How can a binder hold a surface where greasy side chains lie next to an acid, several amides and exposed backbone? It has to cover the nonpolar parts while leaving no buried polar group without a partner. Here the surface belongs to the sulfurtransferase complex subunit TusB from Endozoicomonadaceae, and the binder is a nanobody. Nothing is measured: the complexes are predicted, and effects on binding are judged from those models.

Target: MAILHLINKPGEPINLCQRTLTSGDGILLLEDGIYLLNSNTSLLSTLTENHSIYFLDNDHRARGTLVHVKNIIAVDYAQFVDLTICYDHVISWF

Starting nanobody: DVQLVESGGGLVQPGGSLRLSCAASESIFRSKLMAWYRQGPGEQRELVAVISKRGSALYADSVKGRFTISRDNAKNMVYLLMSNLRPEDTAVYYCNRPYLDPWGQGTQVTVSS

Predicted starting complex, target first:
């Protein structure tokens, strides 16, 4: 069973999410969660070793963030919707 | 029984093309997502491309515009068409469900003049 975890803000949500991650789970950053690309680079780099990490490109461009994390994937809104269908469950950490 | 067999690797000159194939057992191919990864010498395995069961594809920035992932659900096959290859694309390439054991042996791609 694979879960897609949605993170929409910095701070505790990513830390709480991290405690529940299992093999095959993905993480998608959206809205203010995009700031994690800059504030939590080390954590995200570690997570990419065993989890797919995606970010919503529109939210990234709107905030002018930089992507320094390797192996992370930009998605548009249509691809985001397709990902929510492709995982068995979606959990929002809002 | 869980099996993954990658093939199609080889030695190619910069600017060249290769098409990788992945045969997956039906139990693996039931996954809604299939992906290609690569691992260079002394490096961590990195995600290259992901494809959904419906054919929607996602790519790492390093390969966008040069690589195309596809799948044939009737044959339980996933493909990676690599074009405009660069020396930095040299790696062992693996296909799998996203980050799940077991892994196949992979197929070596070497880009060198």
């Amino acid at each position: 069973m694979a879960i897609l975890h949605l993170i929409n803000k910095p701070g505790e949500p990513i830390n709480l999410c991290q405690r529940t991650l299992t093999s095959g789970d993905g993480i998608l950053l959206l809205e203010d969660g995009i700031y994690l690309l800059n504030s939590n680079t080390s954590l995200l780099s570690t997570l990419t070793e065993n989890h797919s990490i995606y970010f919503l490109d529109n939210d990234h461009r709107a905030r002018g963030t930089l992507v320094h994390v390797k192996n992370i994937i930009a998605v548009d809104y249509a691809q985001f919707v397709d990902l929510t269908i492709c995982y068995d469950h979606v959990i929002s950490w809002f | 029984d869980v099996q993954l067999v990658e093939s199609g690797g080889g030695l190619v000159q910069p600017g060249g093309s290769l098409r990788l194939s992945c045969a997956a057992s039906e139990s693996i191919f039931r996954s809604k997502l299939m992906a290609w990864y690569r691992q260079g010498p002394g490096e961590q395995r990195e995600l290259v491309a992901v494809i959904s069961k419906r054919g929607s594809a996602l790519y790492a920035d390093s390969v966008k515009g040069r690589f195309t992932i596809s799948r044939d659900n009737a044959k339980n096959m996933v493909y990676l068409l690599m074009s405009n290859l660069r020396p930095e694309d040299t790696a062992v390439y693996y296909c799998n469900r996203p980050y799940l054991d077991p892994w196949g042996q992979g197929t070596q791609v070497t880009v060198s003049s």

Residues are numbered sequentially along each chain, not by an antibody scheme. Each design is built on and compared with the reference, the best design so far, beginning with the starting nanobody.

Is L100I worth making? Not for binding; no change is expected. In the binder's CDR3, Leu100 rests against the target's loop residues Ser23 and Gly24. Isoleucine keeps only Gly24, while binder Tyr99 gains a backbone hydrogen bond to Ser23, which may compensate. The reference stays.

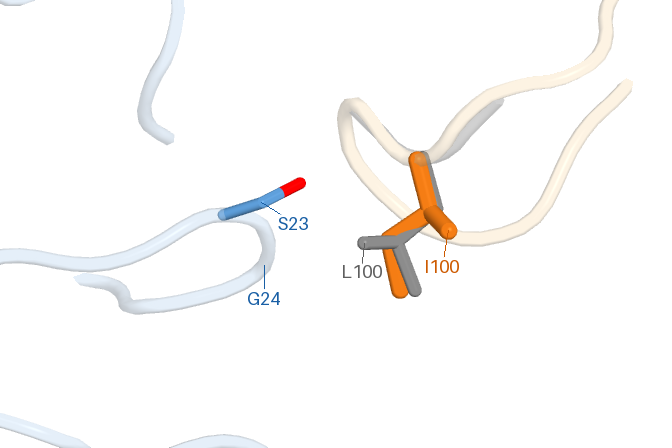
L100I beside target Ser23 and Gly24, with the old side chain gray, the new one orange and target residues blue. Here and below, any dashes link polar atoms that lie close in one sampled model; some don't hold up in repeat predictions, and the text doesn't count them.

Would Y59H bind better or worse than the reference? Worse; predicted binding drops. Tyr59, in the binder's CDR2, only grazes target Ile73, and histidine makes no lasting contact. So small a loss hardly explains the result.

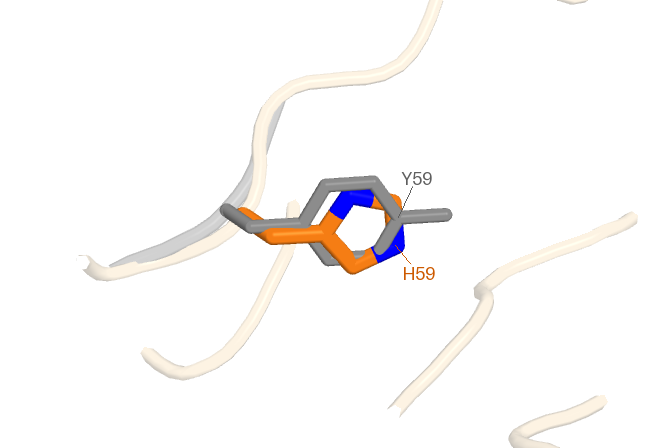
Y59H, with the old binder laid onto the new pose and no target residue near enough to draw.

Is S56G/L58H a stronger binder, a weaker one, or no different? Much weaker, by prediction, with no reliable binding position. In CDR2, Ser56 donates a hydrogen bond to target Asp82, and Leu58 covers target Tyr54, Ile73, Val75, Gln79 and Leu83. Glycine removes the hydroxyl, and histidine brings polarity to a largely greasy patch; either could be responsible.

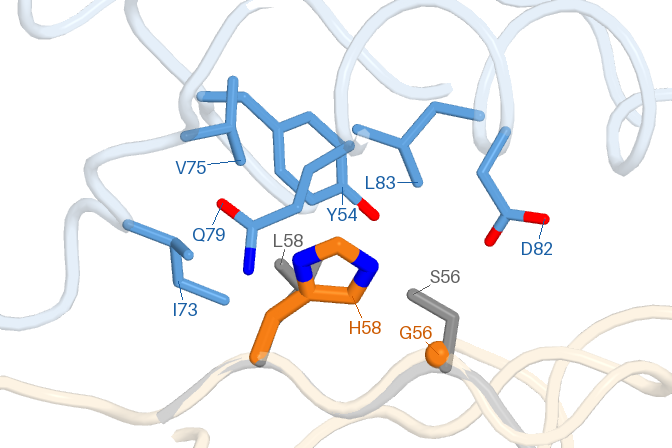
S56G/L58H with target Tyr54, Ile73, Val75, Gln79, Asp82 and Leu83.

Would S52W pay off? Probably not; binding is predicted to fall. The binder's Ser52, also in CDR2, supplies another hydrogen bond to target Asp82. With tryptophan the model finds no dependable arrangement, perhaps because the large ring cannot fit where the hydroxyl sits.

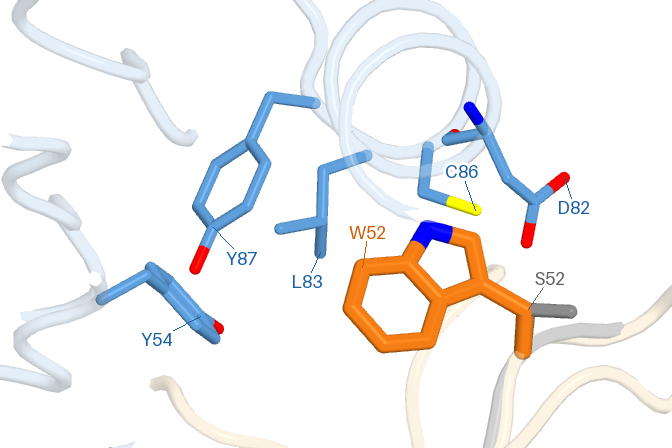
S52W laid onto the earlier pose, near target Tyr54, Asp82, Leu83, Cys86 and Tyr87.

If I order R54L/Y99H, should I expect better or worse binding? Neither; the prediction is about the same. Binder Arg54 only brushes target Asp82 and Ile85, and leucine has no steady partner. Binder Tyr99 lies along the target's Glu49, Asn50, His51 and Ser52 and hydrogen-bonds to the Thr48 backbone. Histidine gives up Thr48 and Glu49 but bonds to the backbone of target Ser52, so a smaller ring seems workable.

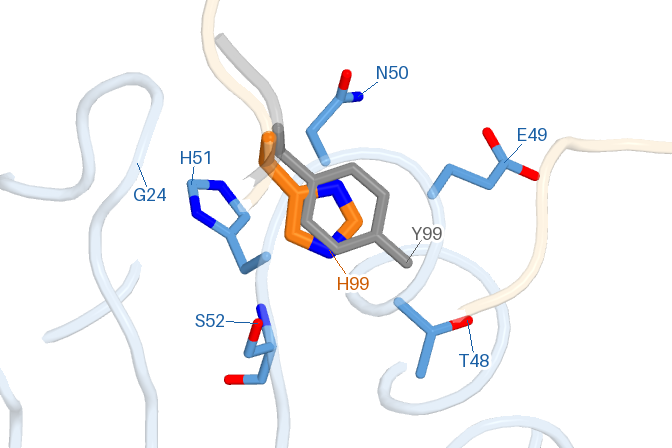
Y99H with target Gly24 and Thr48 through Ser52.

Where does L33F/Y99S belong: stronger, weaker or unchanged? Far weaker in the model, which cannot place the binder with confidence. Leu33, in CDR1, normally sits against target Cys86 and Tyr87. Phenylalanine adds bulk there while serine removes the ring at binder position 99, and their effects cannot be separated.

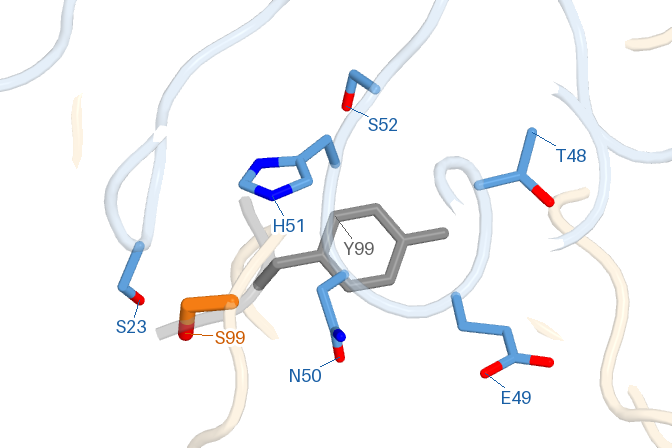
Y99S with target Ser23 and Thr48 through Ser52.

Is there anything to gain from Y99F? No change in binding is expected. Phenylalanine loses the bond to the target's Thr48 backbone but still covers Glu49 through Ser52, and binder Arg54 gains a salt bridge to target Asp82. The ring appears to matter more than its hydroxyl.

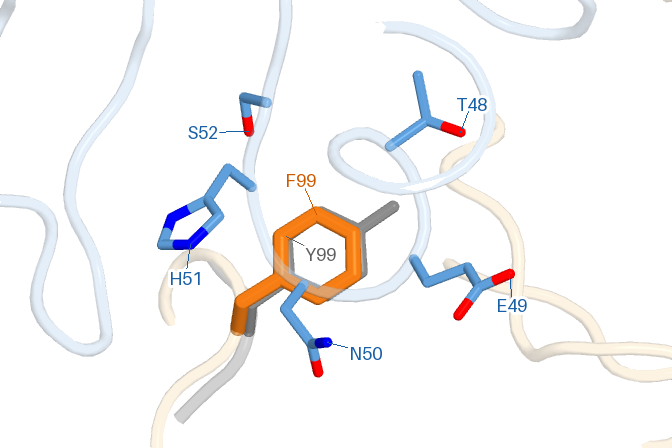
Y99F with target Thr48 through Ser52.

Does Y99Q bind better or worse? Worse, according to the prediction. Glutamine holds no steady contact, binder Leu100 leaves target Ser23 and Gly24, and binder Leu58 leaves target Ile73. A flexible amide seems a poor substitute for a flat ring that may steady the surrounding interface.

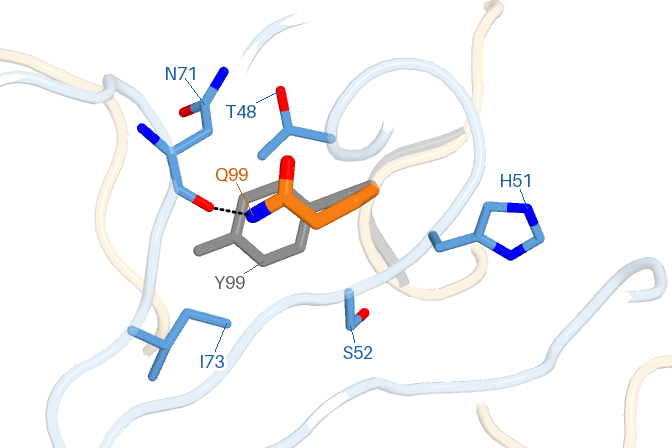
Y99Q, with the old binder laid onto the new pose, near target Thr48, His51, Ser52, Asn71 and Ile73.

Which bin fits S56D: stronger, weaker or no change? Much weaker predicted binding, with no trustworthy placement. The replacement swaps a hydrogen-bond donor for a carboxylate beside target Asp82, and the two negative charges probably repel.

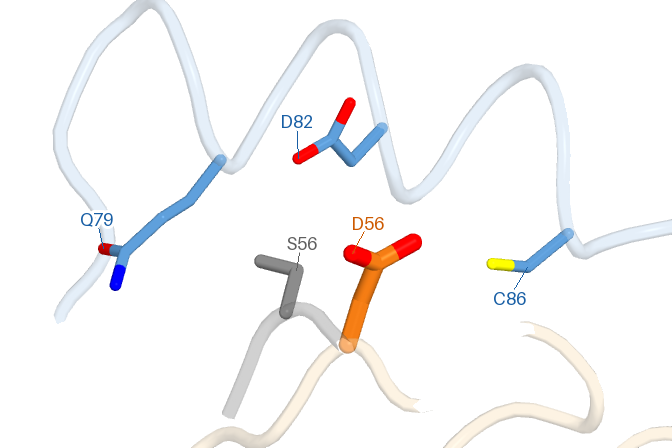
S56D with target Gln79, Asp82 and Cys86.

I'm thinking about L58M; is it worth it? Probably, yes; a gain in binding is predicted. Methionine keeps target Ile73, Val75, Gln79 and Leu83 but lets go of Tyr54, while binder Leu33 now reaches Leu83. The flexible, unbranched chain may settle more comfortably on this nonpolar patch. This design becomes the reference.

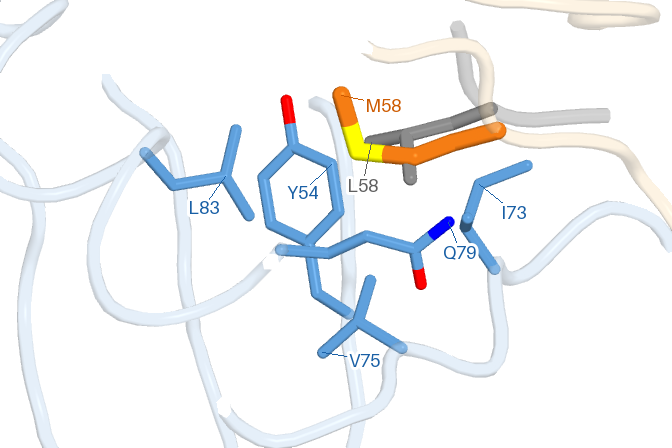
L58M with target Tyr54, Ile73, Val75, Gln79 and Leu83.

Would K32A/L33F bind better or worse than that? Far worse, the model says. Alanine still touches target Cys86, as Lys32 does, and phenylalanine keeps leucine's partners Leu83, Cys86 and Tyr87. Elsewhere, binder Leu100 loses target Gly24, while binder Arg54 and Met58 gain target Ile85 and Tyr54 respectively. These shifts do not account for so large a fall.

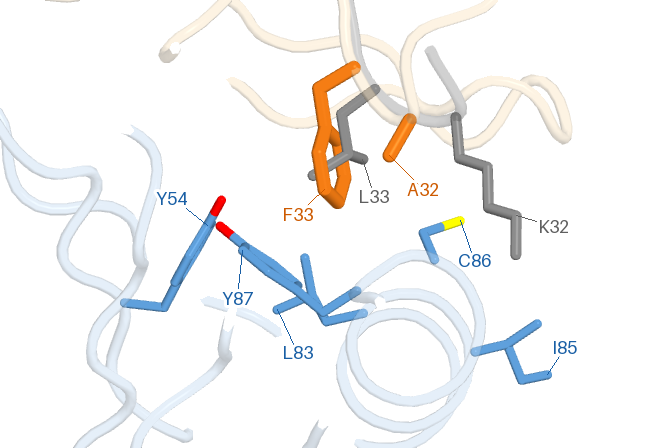
K32A/L33F with target Tyr54, Leu83, Ile85, Cys86 and Tyr87.

Stronger, weaker or unchanged: what of A57L/P98N? Stronger, by prediction. Binder position 57 hydrogen-bonds to target Gln79 through its backbone with either side chain. In CDR3, Pro98 scarcely meets the target, whereas asparagine bonds to the target's Gly24 backbone and Ser52. Those bonds are a plausible cause, though neither replacement is tested alone. Both enter the reference.

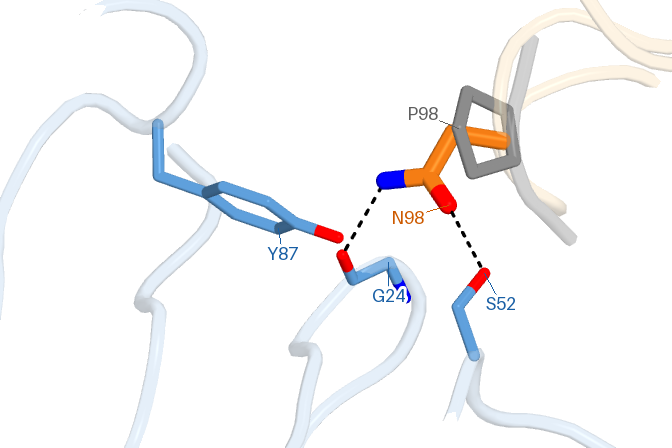
P98N with target Gly24, Ser52 and Tyr87.

Is Y59E worthwhile? Probably not; binding is predicted to fall. Glutamate, like tyrosine, only skims target Ile73, so the contacts offer no explanation. Since histidine also fares worse, Tyr59 may help support the binder's own structure.

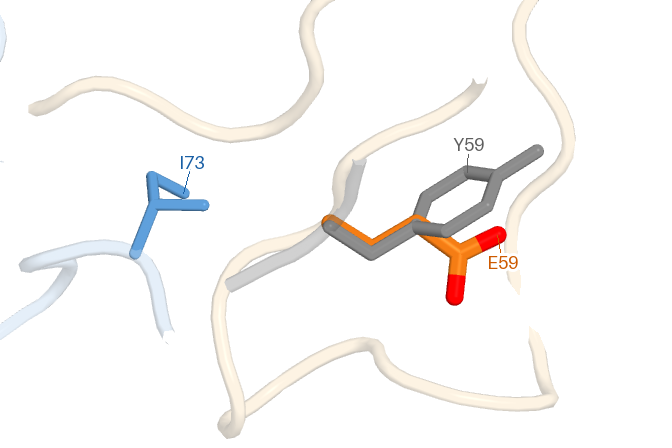
Y59E with target Ile73.

Should I expect L33Y/Y99G to bind better or worse? Much worse; modelled binding drops sharply. Tyrosine at 33 retains target Leu83, Cys86 and Tyr87. Glycine at 99 keeps a backbone bond to target Ser23 but loses Thr48 through Ser52, and binder Met58 slips off target Ile73 and Val75. The missing ring is a likely contributor, though bulk at 33 may hurt too.

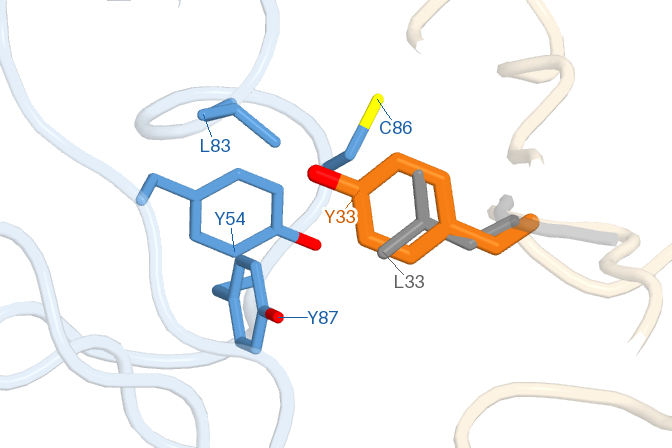
L33Y with target Tyr54, Leu83, Cys86 and Tyr87.

Does S56T count as stronger, weaker or no change? No change is predicted. Threonine preserves the hydrogen bond and packing with target Asp82 and adds a contact with Gln79. Keeping the hydroxyl seems to be enough, and the reference retains serine.

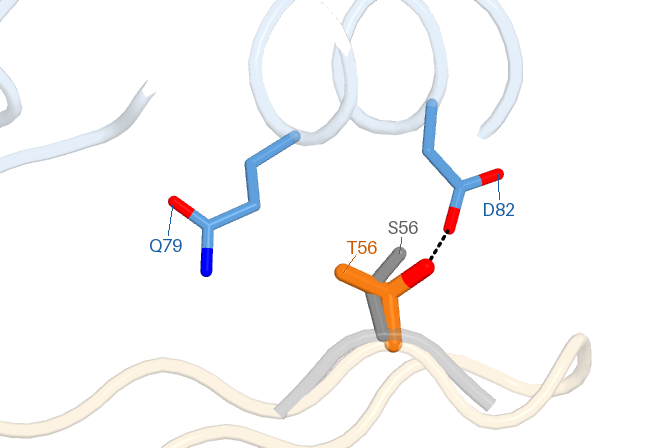
S56T with target Gln79 and Asp82.

Is S52R/Y99V worth trying? Probably not; a large loss is predicted, and the binder finds no convincing position. Arginine could in principle pair with target Asp82, but is far longer than the serine bonded there. Valine meanwhile removes the ring that covers target Glu49 through Ser52. Either might be the cause.

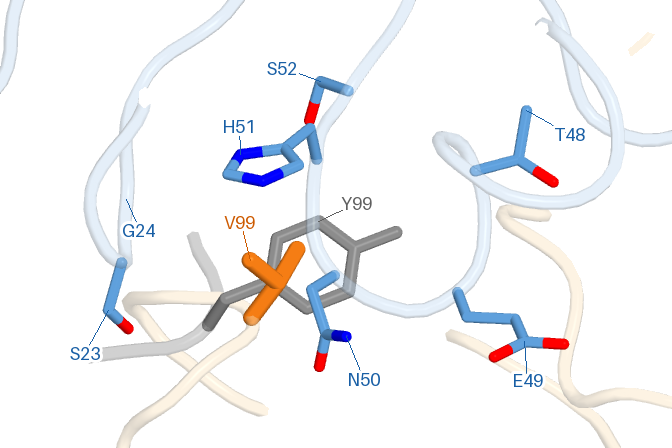
Y99V laid onto the earlier pose, near target Ser23, Gly24 and Thr48 through Ser52.

Would ordering S52R/L57W get me better or worse binding? Far worse, by prediction, again without a reliable arrangement. Two large side chains arrive where the binder bonds to target Asp82 and Gln79. Crowding is plausible, as every design that enlarges binder Ser52 loses ground, but Trp57 may share the blame.

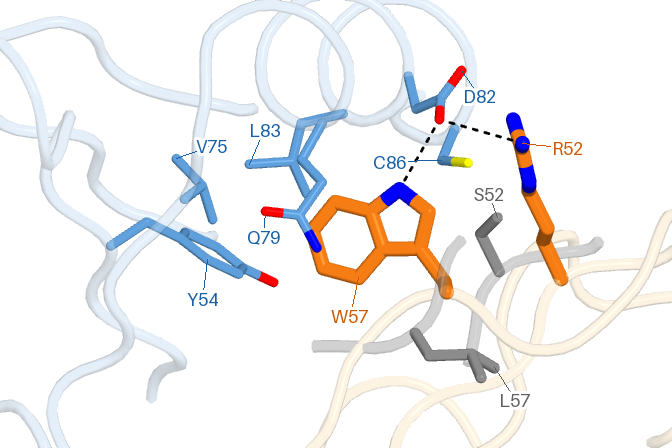
S52R/L57W with target Tyr54, Val75, Gln79, Asp82, Leu83 and Cys86.

How would Y99W sort: stronger, weaker or the same? Stronger, in the model. Tryptophan gives up tyrosine's bonds to target Ser23 and Thr48, still covers Glu49 through Ser52, and hydrogen-bonds to the target's Ser52. A broader ring with its own donor probably suits this polar stretch. It joins the reference.

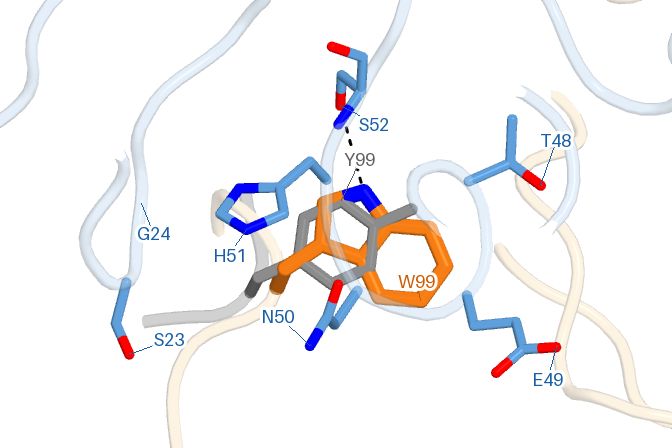
Y99W with target Ser23, Gly24 and Thr48 through Ser52.

Which design is best overall? The one carrying A57L/L58M/P98N/Y99W, which has a confidently modelled interface and is predicted to bind far better than the start.

Final nanobody: DVQLVESGGGLVQPGGSLRLSCAASESIFRSKLMAWYRQGPGEQRELVAVISKRGSLMYADSVKGRFTISRDNAKNMVYLLMSNLRPEDTAVYYCNRNWLDPWGQGTQVTVSS

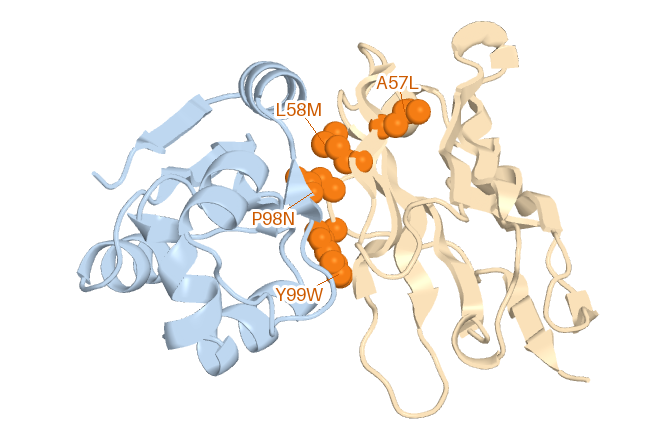
The final complex, with the target pale blue, the binder pale orange and side chains that differ from the start as orange spheres.

What does this target want from a binder? The predictions favor a flexible nonpolar side chain at binder position 58, methionine over leucine, on the target's Ile73, Val75 and Leu83. They favor an aromatic ring at 99, best of all tryptophan, along target Glu49 through Ser52. Target Asp82 suits small hydroxyl donors, serine at binder 52 and serine or threonine at 56, and also pairs with binder Arg54 in the final model. Asparagine at 98, introduced together with Leu57, finally bonds to the target's Gly24 backbone and Tyr87, while the backbone at 57 holds target Gln79.

The models argue against an acid at binder position 56, bulk at 52, losing the ring at 99 and replacing Tyr59. Leucine is the safer choice at 33, against target Leu83, Cys86 and Tyr87, since aromatic replacements there fare badly, although always alongside a second change.